# Single replacements in a minibinder against a HEPN domain protein

The target was a HEPN domain-containing protein from an unclassified Pseudoalteromonas, possibly represented here by just one of its domains.

Target sequence: MKDEKYISLVCDCLLAFQMLEEGLKILIIGSYEIIAKSTPEEIDFKFDYGSIDDLALKMLIKKYIAVTSNNELIQALKSKDLTKWRNFFAHNAFHHELMKRNSKSQYTEHSYEDLMLVREKIHRLNNDLTKEVIKLRKVKDSI

The site was a mostly helical surface, mixing nonpolar residues such as Leu15, Ile26 and Val133 with charged ones such as Glu22, Asp53 and Lys140. The binder, an 86-residue minibinder, faced it with its first and third helices.

Starting design: SRSELREWLLGRFRKVAPRQRGFLPSDEARRRFQEVADRLLSQLEALADRVAAAGPGGDDSDVVFAVFDAQQALGQLFLELRAASQ

In silico complex, binder last:
């Protein structure tokens, strides 16, 4: 049934965003840990991991950009549409009838095909974050 | 403190798993997910304890990478269970 497929796709996107956010948190903290471990003993490098729990996706991206040199990933993460889609899924995605009624002018671009493209984009971003974790492990192993 | 950081890292996994479980469509899928989540959490807790026991020589980044791996494994399991449940 079309409605069941649409709701399933919305669920996939929401969870993929949750994975993206958790991956960013891990990469930020993993980078800070390596920096701390690489810092001379005379310097007490400290970082605030507690505030990361409360950060919206936009702020997580900002913090990750500060510790990565992967320009292609930086540009993909800075996509204006990414935050817009995250907010859509956070507020509207589980209301089947609400989704249909909210396909007014601001939501007319939320077709099934659009959601499929978003899922693919987030999936690629999550794969890119996994590659970044592998790189970070290699950096850790070399020090 | 390093102890607080390790608990924060375990907290990442503890917060994500119940939310993912909640999106599974059947009791059987949720039970299978929970079994794997519990096993992964136990493994993470054991690693965190080993890092703590090593004191200054312990490497908290080991916990970082293990939490990431556990989250990825659980995410992959979620996708498989959801596809099987249609």
């Amino acid at each position: 049934m079309k409605d069941e497929k649409y709701i399933s796709l919305v669920c996939d996107c929401l969870l993929a965003f949750q994975m993206l956010e958790e991956g960013l948190k891990i990469l930020i903290i993993g980078s800070y840990e390596i920096i701390a471990k690489s810092t001379p003993e005379e310097i007490d490098f400290k970082f605030d991991y507690g505030s990361i729990d409360d950060l919206a996706l936009k702020m997580l991206i900002k913090k990750y950009i500060a510790v990565t040199s992967n320009n292609e990933l930086i540009q993909a993460l800075k996509s204006k549409d990414l935050t817009k889609w995250r907010n859509f899924f956070a507020h509207n995605a589980f209301h089947h009838e609400l989704m249909k009624r909210n396909s007014k002018s601001q939501y007319t671009e939320h077709s099934y095909e659009d959601l499929m493209l978003v899922r693919e984009k987030i999936h690629r971003l999550n794969n890119d974050l996994t590659k970044e974790v592998i790189k970070l492990r290699k950096v850790k192993d070399s020090i | 403190s390093r102890s607080e950081l390790r608990e924060w890292l375990l907290g990442r996994f503890r917060k994500v798993a119940p939310r993912q479980r909640g999106f599974l469509p059947s009791d059987e899928a949720r039970r299978r997910f929970q079994e794997v989540a519990d096993r992964l959490l136990s493994q993470l807790e054991a690693l965190a304890d080993r890092v703590a026991a090593a004191g200054p020589g312990g490497d908290d980044s080991d916990v970082v990478f293990a939490v990431f791996d556990a989250q990825q494994a659980l995410g992959q399991l979620f996708l498989e269970l959801r596809a099987a449940s249609q």

Every structure and effect reported here came from computational prediction, not from measurement. Each design made one replacement in the best design so far and was compared with it.

## 1. Glu4Ser

Predicted engagement of the target persisted essentially unchanged with Glu4Ser. In the binder's first helix, glutamate and serine alike only grazed the target's Tyr49, so there was probably little to lose. The starting design was retained.

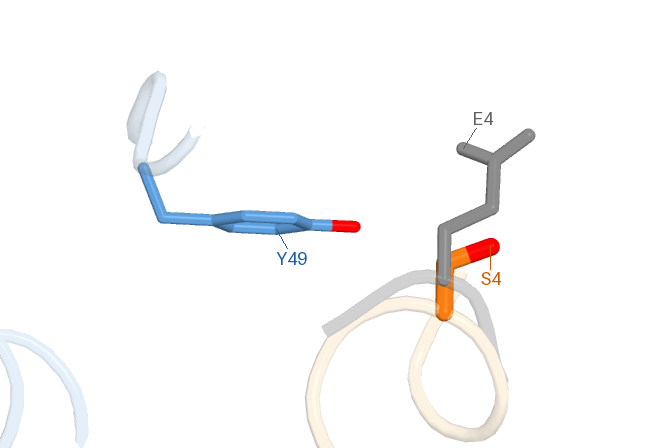
Glu4Ser beside target Tyr49, with the old side chain gray, the new one orange and target residues blue. The close-ups each come from a single predicted structure, whose polar contacts are dashed; some don't hold up in repeat predictions, and the text doesn't count them.

## 2. Phe23Lys

The predicted affinity conferred by Phe23Lys trailed that of the best design so far. The ring, in the first helix, had rested against the target's Cys11, Leu14 and Leu15, whereas lysine hydrogen-bonded to target Gln18. That polar link apparently could not repay the lost hydrophobic contact, and Phe23 stayed.

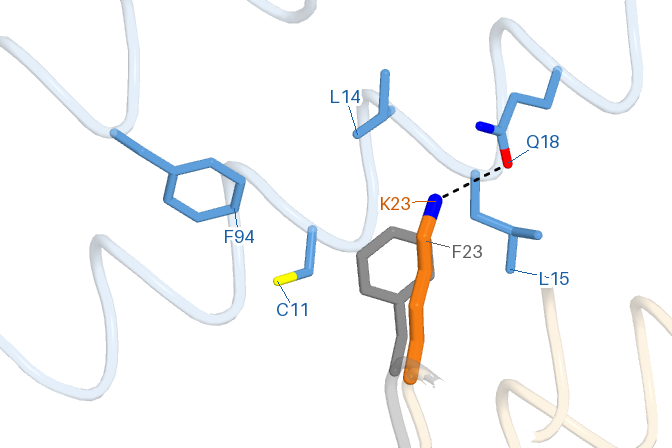
Phe23Lys with target Cys11, Leu14, Leu15, Gln18 and Phe94.

## 3. Phe68Leu

The computed binding outlook for Phe68Leu was strongly negative. From the third helix, phenylalanine had covered the target's Gly23, Ile26, Thr130 and Val133. Leucine reached only Ile26 and Val133, and binder Gln72 lost its hydrogen bond to target Thr130. Glycine leaves room on a helix surface, which a broad ring probably filled better. Leucine was not kept.

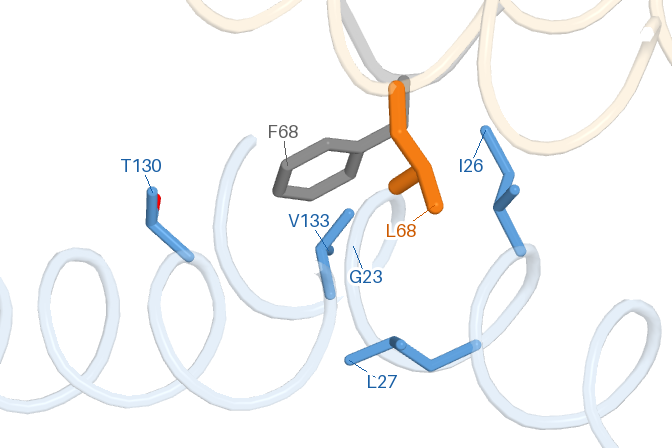
Phe68Leu with target Gly23, Ile26, Leu27, Thr130 and Val133.

## 4. Phe65Leu

The Phe65Leu variant was predicted to be a weaker binder than the best design so far. A helical turn from position 68, the ring had lain against the target's Val133, Leu136, Arg137 and Lys140, and the residue shared a backbone hydrogen bond with Arg137. Leucine retained only its contact with Arg137, suggesting it was too small to span the patch. Phe65 remained.

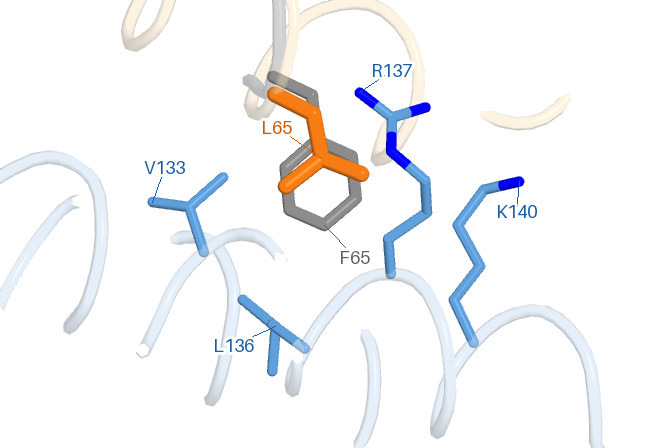
Phe65Leu with target Val133, Leu136, Arg137 and Lys140.

## 5. Ala48Ser

Modelled engagement held about steady with Ala48Ser. This position lay in the binder's second helix, where neither residue made lasting contact with the target, so a neutral result was unsurprising. The starting design was still the reference.

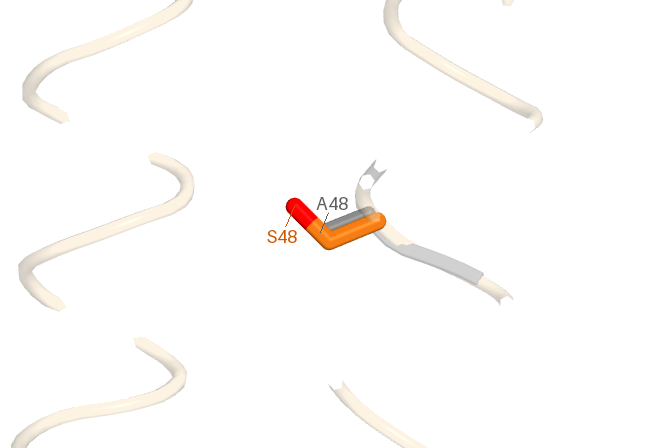
Ala48Ser, with no target residue near enough to draw.

## 6. Arg12Leu

The affinity expected from Arg12Leu fell far below that of the best design so far. Arginine, in the first helix, had formed salt bridges with the target's Glu22 and Asp53, despite the nearby positive charge of target Lys25. Leucine cannot pair with those acids, a plausible cause, but the variant could not be placed reliably and its contacts were unknown. Arg12 was kept.

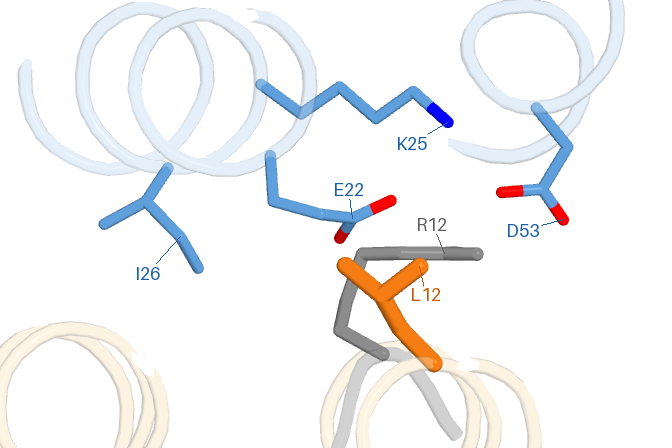
Arg12Leu, overlaid on the earlier design's pose, with target Glu22, Lys25, Ile26 and Asp53.

## 7. Val16Phe

For Val16Phe, the predicted binding outlook was positive. Valine, in the first helix, had touched the target's Glu22, while phenylalanine met Met19, a more natural partner for a nonpolar side chain. Binder Arg19 and Gln20 also gained contacts with target Gln18, and Gln20 with Leu15, although binder Phe23 lost touch with Leu15. Reaching the methionine probably helped, and this became the best design so far.

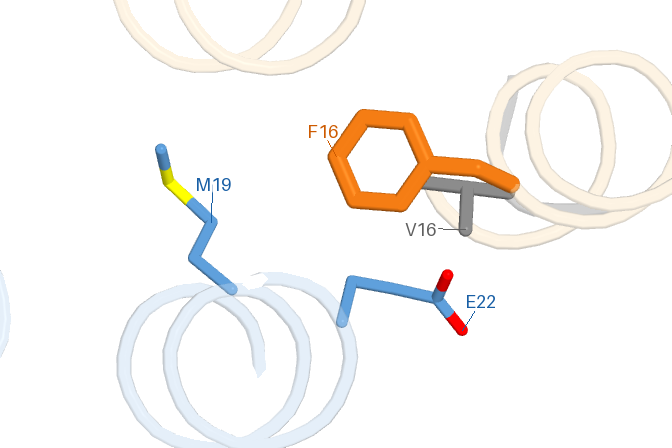
Val16Phe with target Met19 and Glu22.

## 8. Phe16Met

The Phe16Met variant was modelled as binding about as well as the best design so far. Methionine preserved the contact with target Met19, though the links from binder Arg19 and Gln20 to target Gln18 lapsed. This suggested that nonpolar reach mattered here more than aromatic character. Phe16 was carried forward.

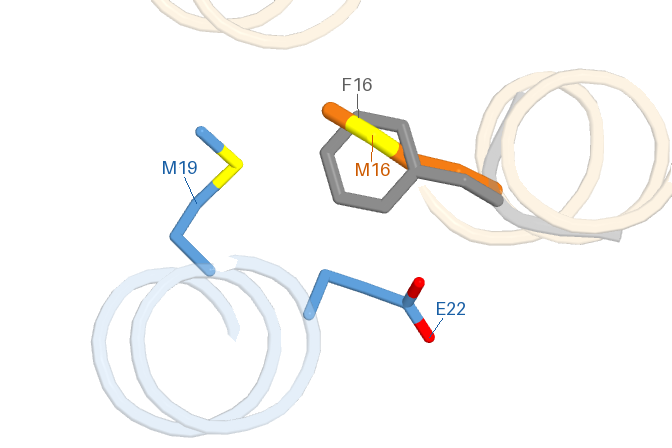
Phe16Met with target Met19 and Glu22.

## 9. Phe68Tyr

With Phe68Tyr, computed engagement stayed much the same. Tyrosine still lay against the target's Ile26 and Val133, gave up Gly23, and hydrogen-bonded to Thr130 instead of simply resting on it. Keeping a ring seemed sufficient, with no net benefit from the hydroxyl, and Phe68 stayed.

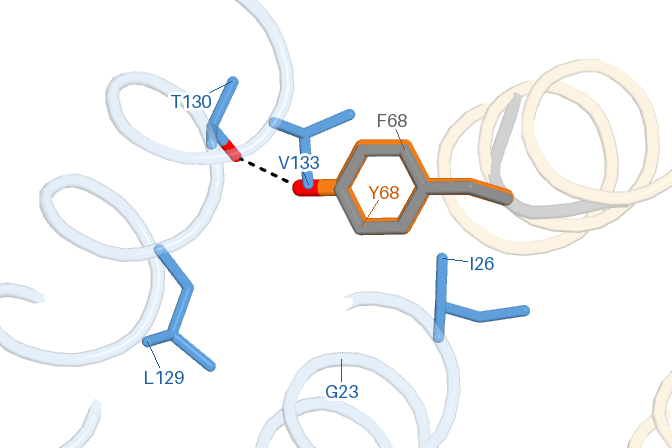
Phe68Tyr with target Gly23, Ile26, Leu129, Thr130 and Val133.

## 10. Phe65Leu with Phe16 present

The predicted affinity conferred by Phe65Leu, now in the Phe16 background, trailed the best design so far by a wide margin. Again only target Arg137 remained in contact, and binder Leu5 also lost its backbone hydrogen bond to target Tyr49. The local contacts did not explain why the penalty was larger this time. The replacement was dropped.

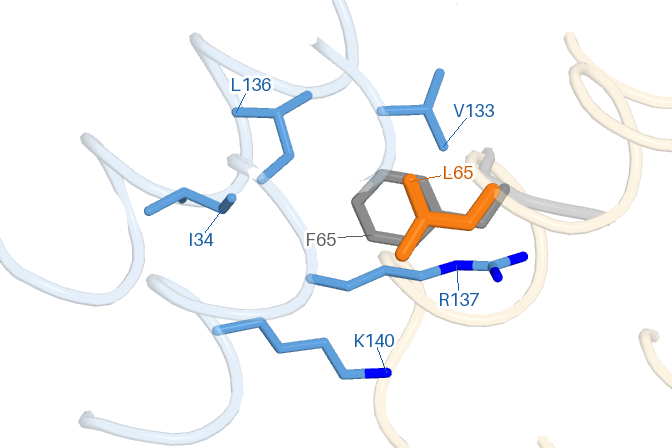
Phe65Leu with target Ile34, Val133, Leu136, Arg137 and Lys140.

## 11. Phe68Ser

The modelled binding outlook for Phe68Ser was sharply negative. Serine merely brushed the target's Ile26 and Val133 and no longer met Gly23 or Thr130. Taken with leucine and tyrosine, this pointed to a need for a large aromatic surface. Phe68 was retained.

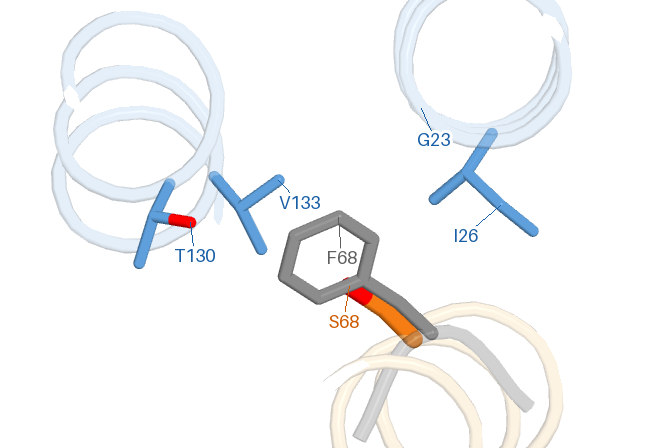
Phe68Ser with target Gly23, Ile26, Thr130 and Val133.

## 12. Leu5Met

The Leu5Met variant was predicted to bind much like the best design so far. Early in the first helix, both residues contacted the target's Glu33, Phe47 and Tyr49 and shared a backbone hydrogen bond with Tyr49. The similarly sized nonpolar side chains appeared interchangeable, and Leu5 stayed.

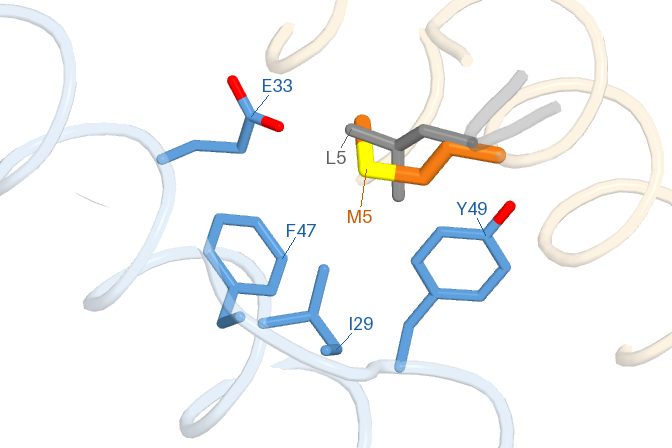
Leu5Met with target Ile29, Glu33, Phe47 and Tyr49.

## 13. Arg19Lys

Expected engagement persisted at about the same level with Arg19Lys. Arginine, in the first helix, had leaned against the target's Gln18, which lysine hardly reached. The charge was conserved and the diminished contact seemed to matter little. Arg19 was left in place.

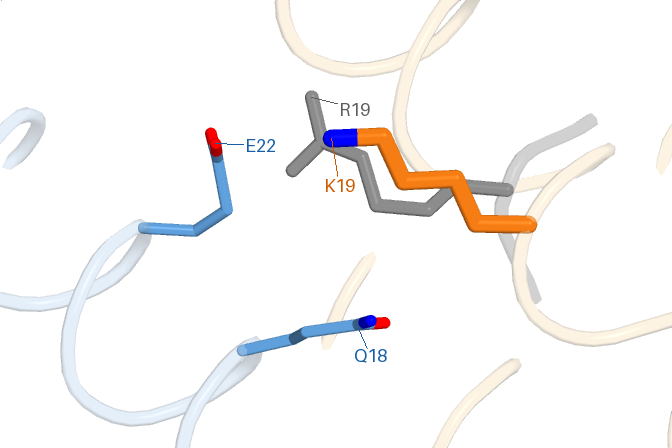
Arg19Lys with target Gln18 and Glu22.

## 14. Phe65Met

The computed affinity with Phe65Met fell far short of the best design so far. Methionine touched the target's Val133 and Arg137 but lost Leu136, Lys140 and the backbone hydrogen bond. Like leucine, it apparently could not cover the patch as a flat ring did, despite its length. It was not adopted.

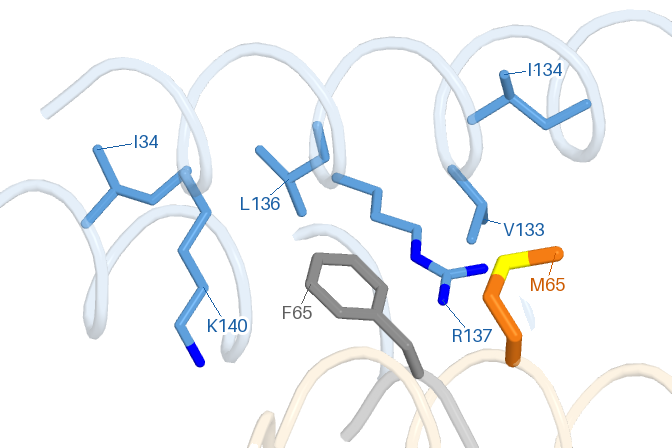
Phe65Met with target Ile34, Val133, Ile134, Leu136, Arg137 and Lys140.

## 15. Asp59Glu

The predicted binding outlook for Asp59Glu was neutral. From the loop before the third helix, aspartate had touched the target's Lys37 and formed a salt bridge with Lys140, while sitting near the similarly charged Glu33. Glutamate swapped the lysines' roles, bridging to Lys37 and touching Lys140. Either acid seemed to serve, and Asp59 remained.

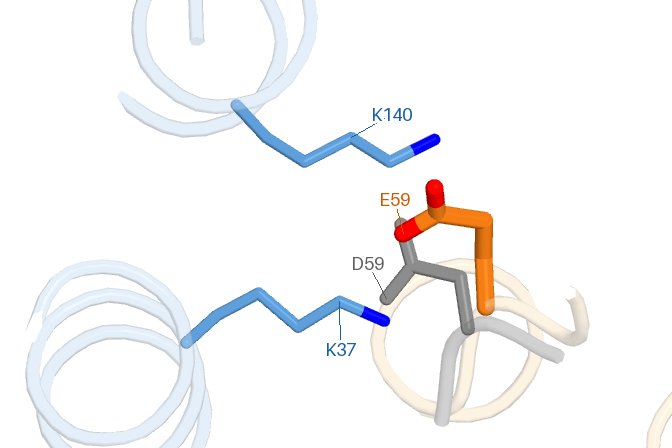
Asp59Glu with target Lys37 and Lys140.

## 16. Leu9Glu

The Leu9Glu variant was modelled as a much weaker binder than the best design so far. Both residues only skimmed the target's Ile26 and Ile29, so direct contacts explained little. However, binder Trp8 lost its contact with target Ile52 and its hydrogen bond to Asp53, and binder Leu5 lost its backbone bond to target Tyr49. A charge in this nonpolar setting may have unsettled the first helix. Leu9 was kept.

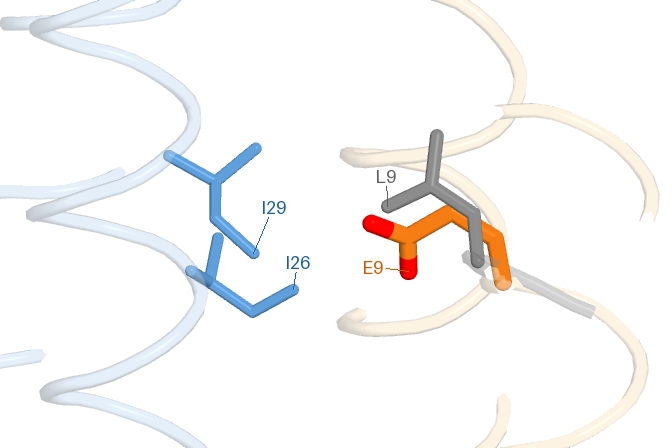
Leu9Glu with target Ile26 and Ile29.

## 17. Ser61Leu

Predicted engagement of the target intensified with Ser61Leu. Near the start of the third helix, serine had touched only the target's Lys140, whereas leucine also reached Gly30, Glu33, Ile34 and Lys37. It probably filled spare room against the isoleucine and the carbon stems of the charged residues. That apparently outweighed lost hydrogen bonds from binder Phe65 to target Arg137 and binder Gln71 to target Glu22. This became the best design so far.

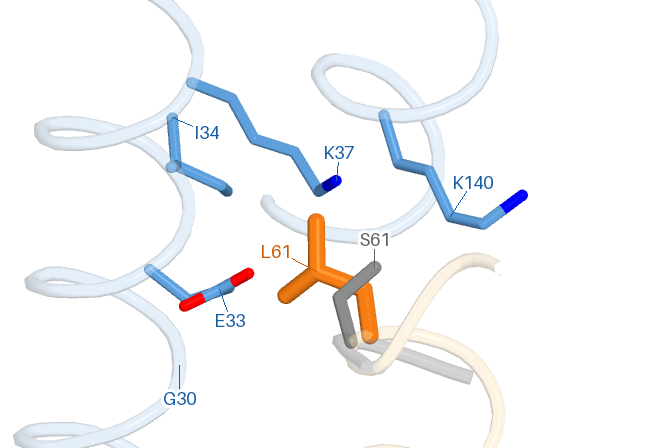
Ser61Leu with target Gly30, Glu33, Ile34, Lys37 and Lys140.

## 18. Gln20Phe

The affinity predicted for Gln20Phe roughly equalled that of the best design so far. Glutamine, in the first helix, had contacted the target's Leu15 and hydrogen-bonded to Gln18. Phenylalanine kept Leu15 and traded the hydrogen bond for contact with Met19, seemingly an even exchange. Gln20 was retained.

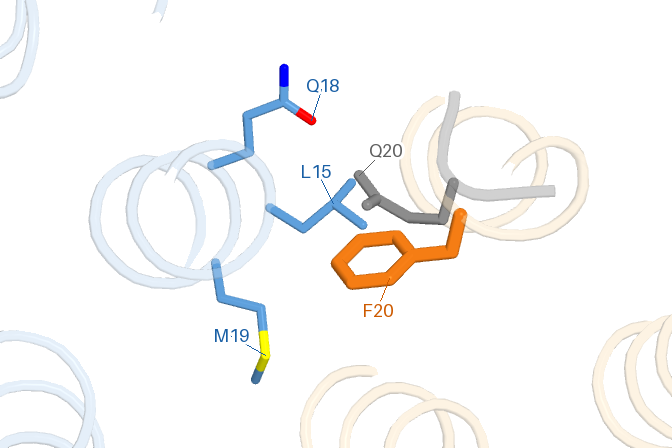
Gln20Phe with target Leu15, Gln18 and Met19.

## The final design

Design 17, carrying Val16Phe and Ser61Leu, was the best overall. It was predicted to bind better than the starting design, with a confidently modelled interface.

Final sequence: SRSELREWLLGRFRKFAPRQRGFLPSDEARRRFQEVADRLLSQLEALADRVAAAGPGGDDLDVVFAVFDAQQALGQLFLELRAASQ

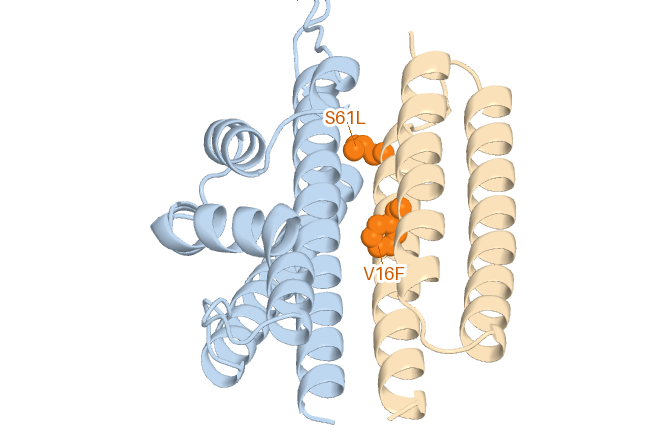
The final complex, with the target pale blue, the binder pale orange and side chains differing from the start as orange spheres.

## What this target wants from a binder

The predictions favored aromatic rings on the binder's third helix: phenylalanine at 65, over target Val133, Leu136, Arg137 and Lys140, and phenylalanine or tyrosine at 68, against target Ile26, Thr130 and Val133. They also favored nonpolar reach, with leucine at 61 beside target Gly30 and Ile34, and phenylalanine or methionine at 16 against target Met19.

On the first helix, they favored keeping Arg12 paired with target Glu22 and Asp53, Phe23 against target Cys11 and Leu14, and Leu9 despite its slight contact. Binder Trp8, against target Ile29, Tyr49 and Ile52, and salt bridges from binder Asp62, Asp69 and Arg82 also featured in the interface but were never varied. Positions 4, 5, 19, 20, 48 and 59 tolerated the replacements tried, without predicted gain.

The changes to avoid, according to the predictions, were removing the ring at 65 or 68, removing the positive charge at 12, and putting a charged residue at 9 or 23.